Substitutions in a nanobody modelled against a putative Se/S carrier protein

The target is a putative Se/S carrier protein-like domain-containing protein from Bacillota, possibly a single domain of it: MKDLKHYVLMPNSAEAMKLYQKMQERGIQSTLAPTPREADHCCGVCILYEDADRKEDIRKIAELNGFKIDCLWDMENKDNPNRNKFC

The starting binder is a nanobody (VHH) of 125 residues: DVQLVESGGGLVQPGGSLRLSCAASGRISSILLEGWFRQAPGKEREFVVAILNTGITVDAVSLEGRFTISRDNAKNTVYLQINSLRPEDTAVYYCASLGDDLGDSPRDGDDNFYWGQGTLVTVSS

Predicted starting complex, target first:
Amino acid sequence: MKDLKHYVLMPNSAEAMKLYQKMQERGIQSTLAPTPREADHCCGVCILYEDADRKEDIRKIAELNGFKIDCLWDMENKDNPNRNKFC
Amino acid sequence: DVQLVESGGGLVQPGGSLRLSCAASGRISSILLEGWFRQAPGKEREFVVAILNTGITVDAVSLEGRFTISRDNAKNTVYLQINSLRPEDTAVYYCASLGDDLGDSPRDGDDNFYWGQGTLVTVSS
């Protein structure tokens, strides 16, 4: 169970696939995934990445390859009753 | 609006090959992307390979090119060719499609992303 999920929202599916390929080449653990409904975003596919510390690397990869990122978007899983305090 | 039916799963030996099929029906003229995902027991569903309506394909690099997608437009069917099968490829394989209605419809990914029921691939000697 995760406190946050990290998403890269792209303008279209072709750009999402291209950026995903570049992220894979750089060893950024990620997957293509359906865009969450909460994002209310035009492209129905996005990139879910695991390590928040890679956010700036993703921006750099996109810049170097000329890909436009619409949003680096995090979603908090606050409706999960087991996420609060815990030992 | 889109129905996807997978077939071709089964028991295979390591090193073997298998071809899965996914037949699409319904409102297929709006499909922008088709692909395959898989889910091993106790794991999250993970991306395998996809093809855009333009013919561009992408696959997960960790699968080392062993997974190839192709499309037969006359049959509205995509195929997943799996070569050099390994025990870690054991999973339920799901066909997926992304349809997009650019009219007044919401742009929610979950609403436009359709899944098949899955077909089990077991790799065991």

Numbering is sequential along each chain and follows no antibody scheme. Every structure and binding outcome described here is computed rather than measured.

The site includes a helical face of the target, from S13 to Q24, and a neighbouring patch around P34, G44 and V45, bordered by a loop carrying R37. In the starting model, binder L33 in CDR1 and L52 and V58 in CDR2 gather around target M17 on the helix. Framework F47 rests on target Y20 and L32, and framework V61 on target Q24. Binder L98 and F113 in CDR3 cover the neighbouring patch together with framework W115. Each candidate is made from and compared with the working design, the best sequence up to that point.

With T57V in CDR2, the predicted association of the binder with the target seems to hold. The threonine only grazes target M17 and Q21, and the similarly sized valine grazes Q21, so the hydroxyl probably contributes little. The starting sequence remains the working design.

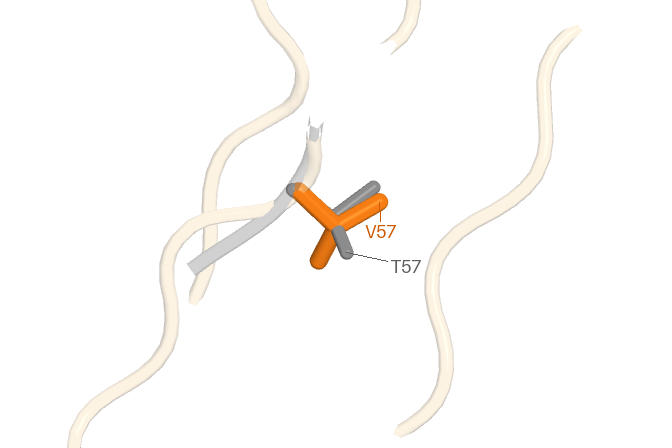
T57V, with the old binder laid onto the new pose, the old side chain gray and the new one orange; target residues, blue in close-ups, are too distant to draw here. Dashes in these pictures mark polar contacts in a single prediction; the text counts only contacts that most of the models share.

For D111Y with F113I, both in CDR3, the computed call is worse. Beforehand, binder D111 brushes target R37 and F113 lies against target P34 and V45. The variant cannot be placed reliably on the target. Losing an aromatic ring from a nonpolar patch is a plausible cause, but the two substitutions cannot be separated, and neither is kept.

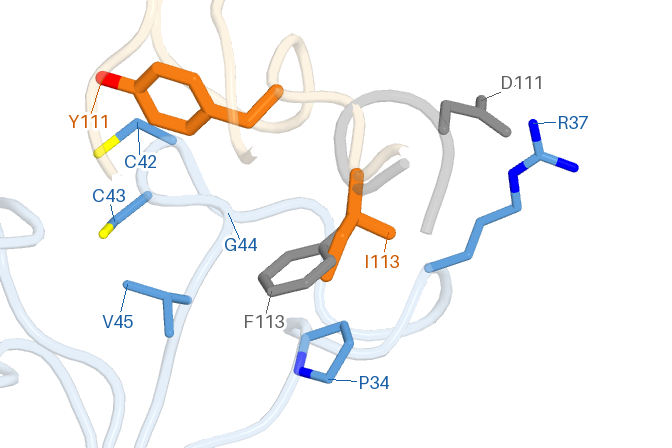
F113I and D111Y, laid onto the earlier design's pose, with target P34, R37 and C42 to V45.

Owing to I56L and D59S in CDR2, the complex is predicted to strengthen. Binder I56 only skims target M17, whereas leucine settles against target K18, whose long side chain offers a hydrocarbon surface. Position 59 exchanges a glancing contact with target Y20 for a backbone hydrogen bond to target Q24. Either change could improve the fit along the helix, and both enter the working design.

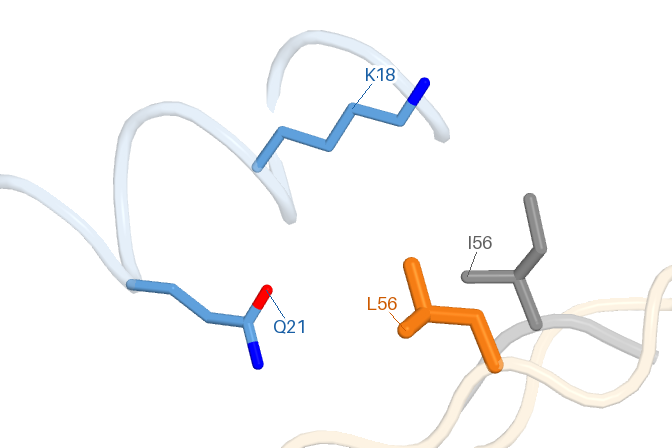
I56L with target K18 and Q21.

T57I with F113G is modelled as a probable impairment. Binder T57 has only marginal contact with the helix, while glycine at 113 removes the whole side chain that covers target P34 and V45. No dependable pose emerges, so blaming the missing ring remains an inference. The pair is dropped.

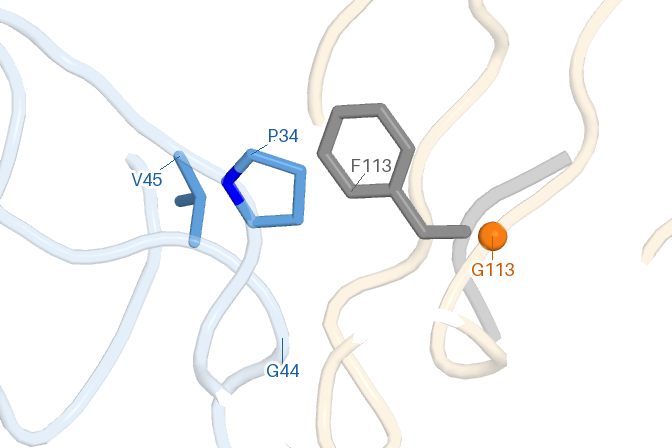
F113G, laid onto the earlier design's pose, with target P34, G44 and V45.

With S29F in CDR1, the predicted association seems to improve. Neither serine nor phenylalanine makes a lasting target contact, so local contacts do not explain the result. The gains appear in CDR3, where the backbones of binder G109 and D110 form hydrogen bonds to target R37 and binder D111 comes to rest on target P34. An indirect effect on loop conformation is possible. S29F is carried forward.

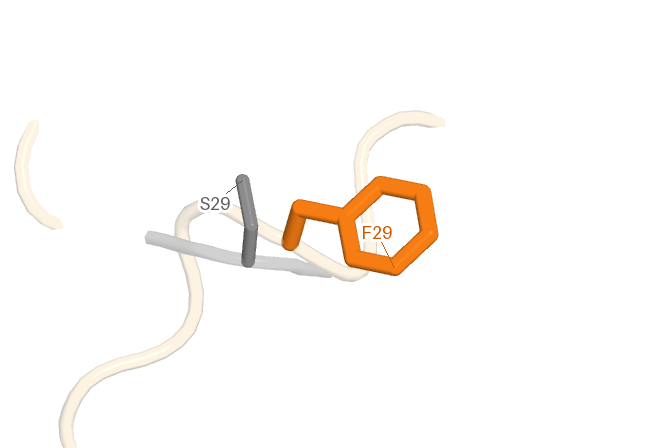
S29F, with no target residue near enough to draw.

For S59N with F113Y, the computed call is far worse. In the working design, the S59 backbone bonds to target Q24 and F113 covers target P34 and V45; the variant has no reliable placement. Tyrosine keeps the ring but adds a hydroxyl that may suit this nonpolar patch poorly, although the asparagine could also be responsible. Neither is retained.

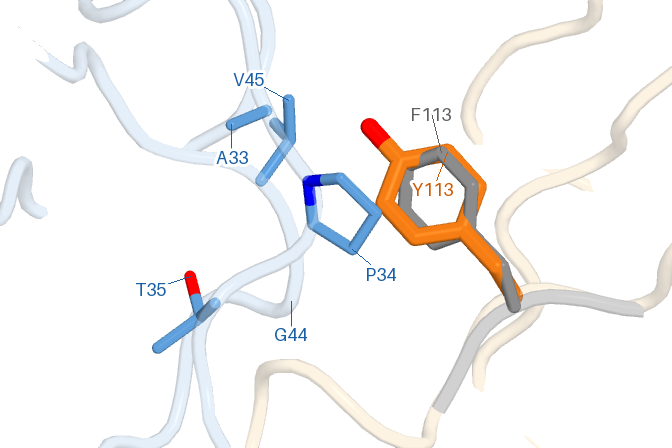
F113Y, laid onto the earlier design's pose, with target A33 to T35, G44 and V45.

Owing to L98Q in CDR3, the complex is predicted to weaken. Leucine sits against target G44 and V45, whereas glutamine only brushes these and target S13 and C43. The binder shifts, losing the contact of L56 with target K18 and the backbone hydrogen bonds from V61 to target Q24 and from G109 to target R37. A polar amide appears to be a poor replacement for hydrocarbon here, and L98 stays.

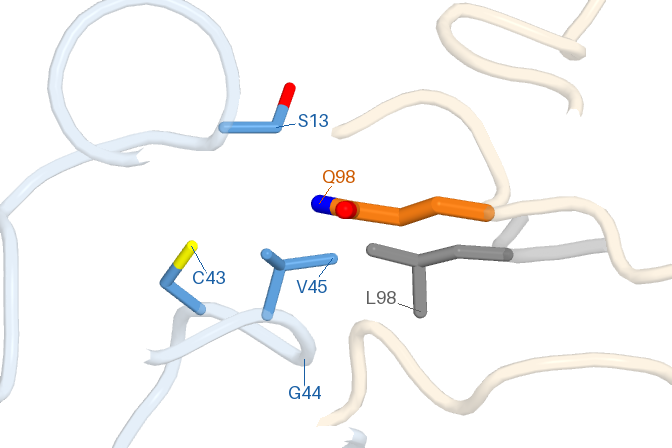
L98Q with target S13, C43, G44 and V45.

L98A with R107Y is modelled as a probable impairment. The short alanine reaches target G44 but no longer V45. Tyrosine at 107 removes a positive charge close to target R37, yet finds no stable contact. Binder L33, G99 and D100 gain contacts with target V45, G44 and N12, respectively, while binder F37, V61 and N112 lose interactions with target P34, Q24 and R37. The gains apparently fail to offset the losses, and the pair is discarded.

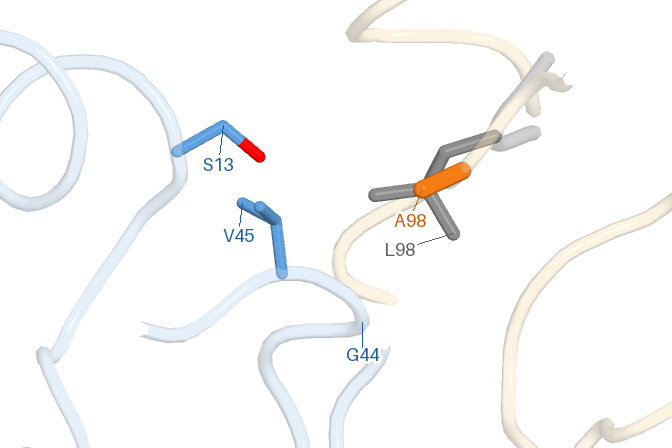
L98A with target S13, G44 and V45.

With L56W, the predicted association seems to deteriorate. Leucine fits against target M17 and K18, but the larger tryptophan only skims M17 and Q21, suggesting that its shape suits the helix less well. In CDR3, D111 gains a backbone hydrogen bond with target C42 but leaves target P34, and G109 and D110 lose their bonds to target R37. The working design keeps L56.

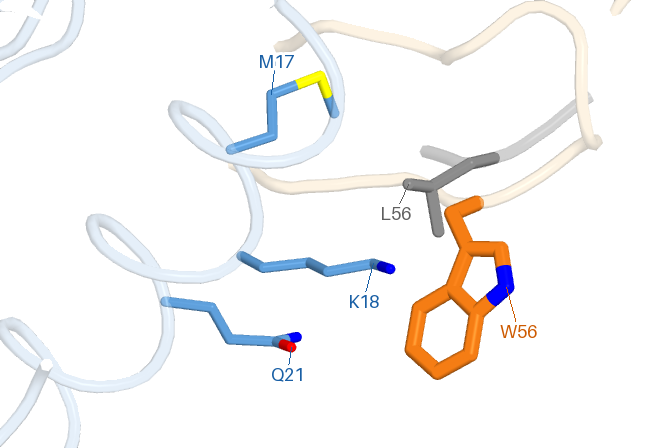
L56W with target M17, K18 and Q21.

For T57I with L98F, the computed call is far worse. Position 57 still grazes target M17 and Q21, and phenylalanine covers target G44 and V45 as leucine does, so the local contacts explain little. Elsewhere, backbone hydrogen bonds disappear from binder S59 and V61 to target Q24 and from binder D110 to target R37. Added bulk may disturb how the binder seats, and neither substitution is adopted.

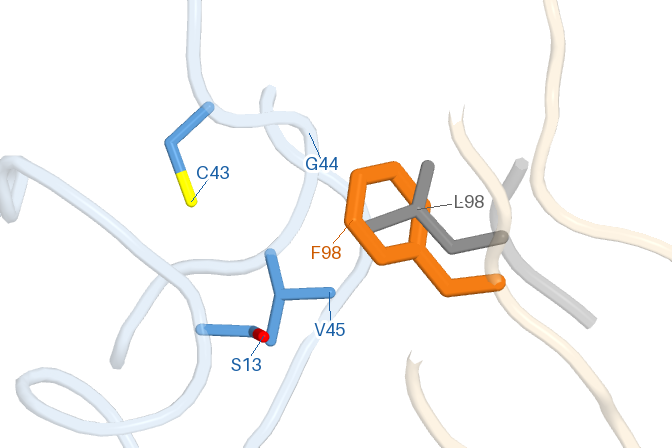
L98F with target S13, C43, G44 and V45.

Owing to V58L and F113M, the complex is predicted to weaken greatly. Binder V58 normally nestles among target M17, Y20 and Q21, and F113 lies on target P34 and V45. Both replacements are hydrophobic, yet the model finds no trustworthy pose, which suggests that shape matters at one or both positions. The working design is unchanged.

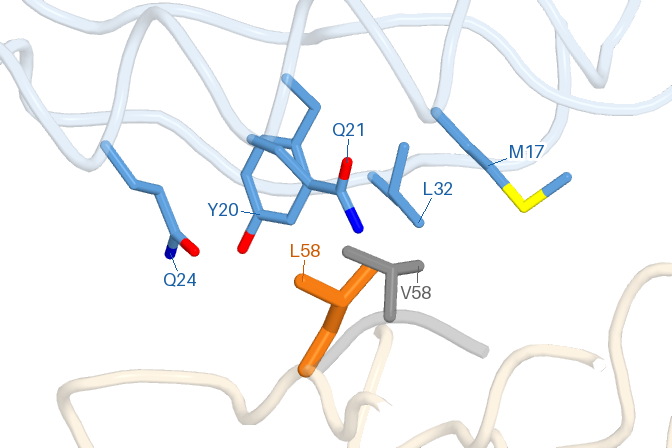
V58L with target M17, Y20, Q21, Q24 and L32.

R107W in CDR3 is modelled as a probable impairment, and a large one. The arginine sits near the like charge of target R37, while tryptophan lies against target D40, H41 and C42. However, binder D110 and D111 lose their backbone hydrogen bonds to target R37, and D111 leaves target P34. The new contact may draw the loop out of a more favourable arrangement, outweighing any relief of repulsion. R107 is retained.

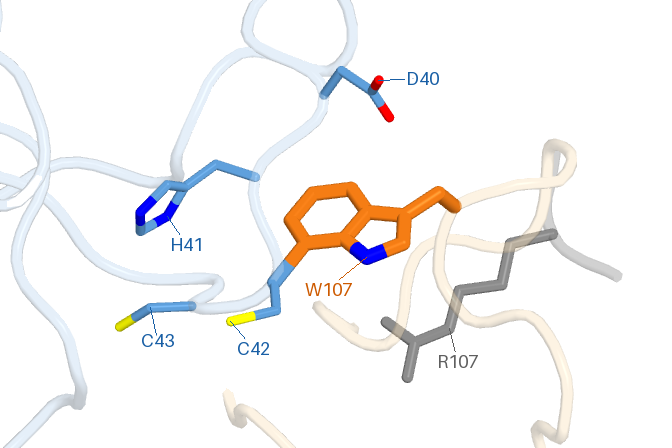
R107W, with the old binder laid onto the new pose, beside target D40 to C43.

With L56S and L102K, the predicted association seems to deteriorate sharply. Binder L56 covers target M17 and K18, and L102 in CDR3 covers target C42, C43 and G44; neither polar replacement holds a contact. Binder G109 and D110 also release target R37, and D111 releases target P34. Removing nonpolar contact from both parts of the site is a likely cause, and the pair is rejected.

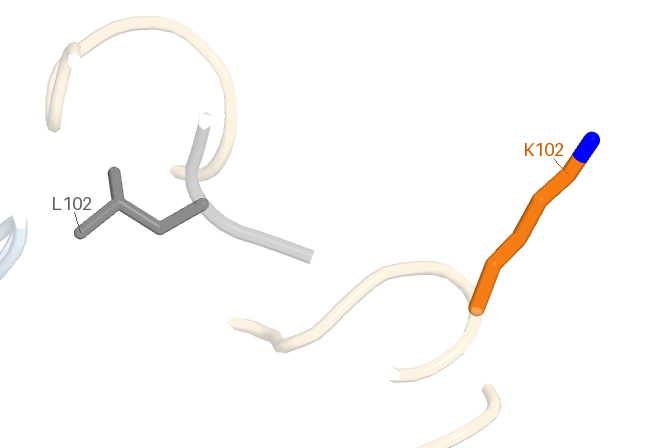
L102K, with the old binder laid onto the new pose and no target residue near enough to draw.

For D111I, the computed call is far worse. The aspartate rests on target P34 and makes a backbone hydrogen bond to target R37, whereas isoleucine merely brushes target C42 and G44. Binder G109 and D110 lose their bonds to R37 as well. A branched, nonpolar side chain may disfavour the loop shape that these backbone bonds require, and D111 stays.

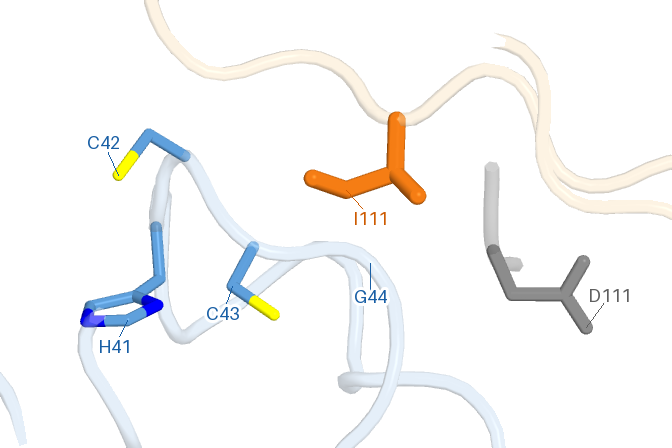
D111I, with the old binder laid onto the new pose, beside target H41 to G44.

Owing to D110I, the complex is predicted to weaken. The hydrogen bond between the backbones of binder D110 and target R37 gives way to light contact with target D40, H41 and C42. Binder G109 and D111 also lose their bonds to R37, and D111 leaves target P34 to pair with the backbone of target C42. This aspartate too seems to support the loop's position, and it is kept.

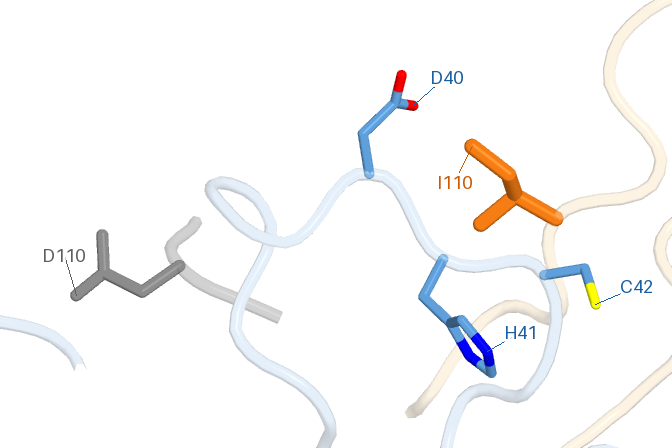
D110I, with the old binder laid onto the new pose, beside target D40, H41 and C42.

L52K with L98Y is modelled as a probable severe impairment. Binder L52 lies on target S13, A14 and M17; lysine stays against A14 and M17 and hydrogen bonds to S13. Tyrosine at 98 keeps the leucine's contacts with target G44 and V45, reaches S13 and bonds to the G44 backbone. The pose shifts, however, and although binder D108 gains contact with target R37, binder F37, L56 and G109 lose their interactions with target P34, K18 and R37, respectively. The new hydrogen bonds apparently cannot repay the displacement, and both leucines remain.

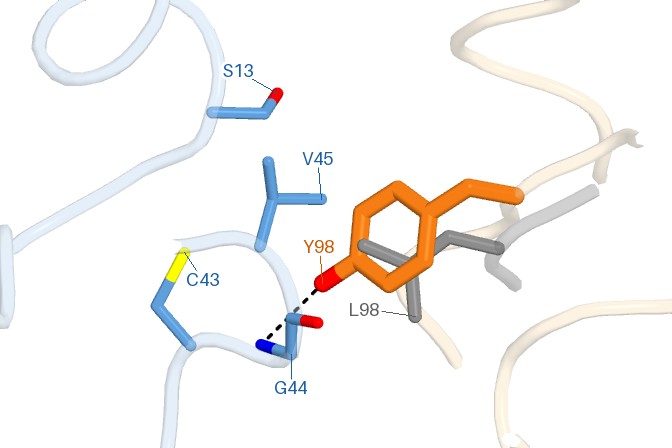
L98Y with target S13, C43, G44 and V45.

With D110G and F113L, the predicted association seems to deteriorate greatly. The original residues supply a backbone bond to target R37 and cover for target P34 and V45, and the variant yields no credible pose. Glycine may loosen the loop, and leucine may fill the patch less well than a flat ring. Neither is carried forward.

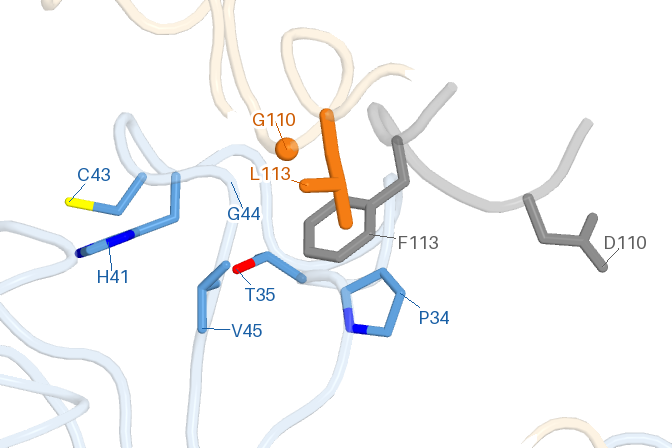
F113L and D110G with target P34, T35, H41 and C43 to V45.

For T57G with N112D, the computed call is worse. Position 57 goes from grazing target M17 and Q21 to grazing M17 alone. Binder N112 hydrogen bonds to target R37, but aspartate makes no lasting contact despite its complementary charge. Binder G109 and D110 lose their bonds to R37, D111 trades target P34 for C42, and D110 approaches the like charge of target D40. Another acid may unsettle this already acidic loop, though the glycine could contribute. The pair is dropped.

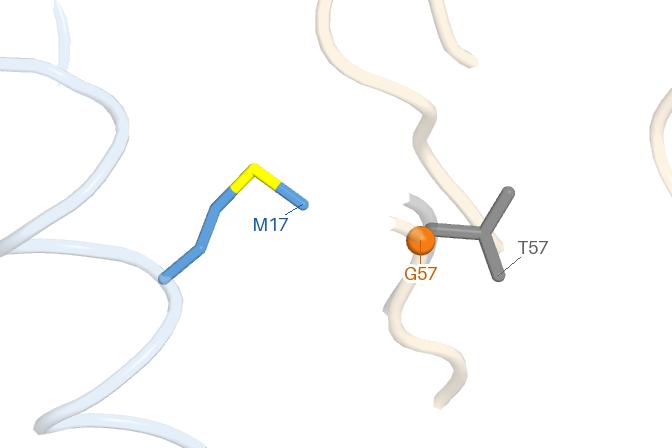
T57G with target M17.

Owing to the binder substitutions L32I and T57W, the complex is predicted to strengthen. In CDR1, L32 has no stable target contact and isoleucine just reaches target S13. Tryptophan at 57 only skims target M17, where threonine skims M17 and Q21. These light contacts explain little, but binder L33 now rests on target V45 and the backbone of binder P106 bonds to target R37, so the benefit may be indirect. Both substitutions are kept, and neither can be credited alone.

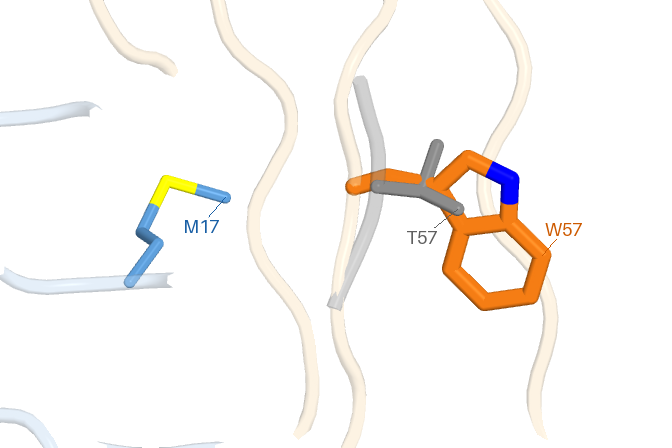
T57W with target M17.

The best design overall carries S29F, L32I, I56L, T57W and D59S. It is predicted to bind far better than the starting nanobody, with moderate confidence in the modelled interface. Its sequence is: DVQLVESGGGLVQPGGSLRLSCAASGRIFSIILEGWFRQAPGKEREFVVAILNTGLWVSAVSLEGRFTISRDNAKNTVYLQINSLRPEDTAVYYCASLGDDLGDSPRDGDDNFYWGQGTLVTVSS

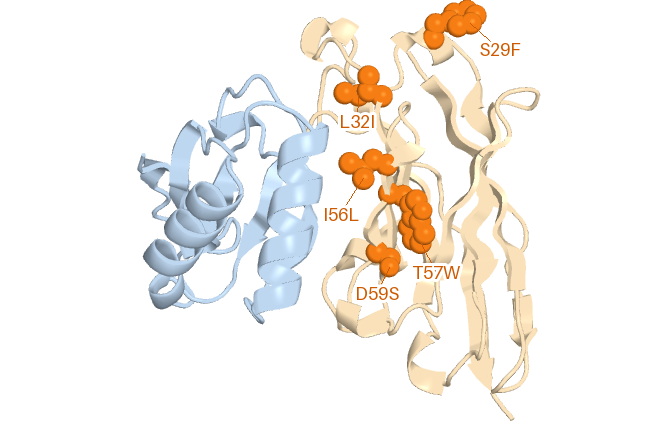
The whole final complex, with the target pale blue, the binder pale orange and the side chains that differ from the start as orange spheres.

On the target helix, the predictions favour medium-sized aliphatic side chains: binder L52, L56 and V58 around target M17, flanked by binder F47 on target Y20 and L32 and by backbone hydrogen bonds from binder S59 and V61 to target Q24. On the patch formed by target P34, G44 and V45, they favour nonpolar cover from binder L33, F37, L98, F113 and W115, with L102 on nearby target C42. Leucine appears to offer a suitable size and polarity at 98. Every candidate lacking F113 loses a reliable pose, although each also carries a second substitution.

At target R37, the predictions favour a CDR3 that offers backbone hydrogen bonds from P106 and D108 to D111, supported by N112. They argue against isoleucine at binder 110 or 111, tryptophan at 56 or 107 and glutamine at 98, and more generally against gaining a local contact at the expense of the bonds around R37. Large aromatic side chains appear better accommodated at peripheral binder positions such as 29 and 57, where they leave the central contacts in place.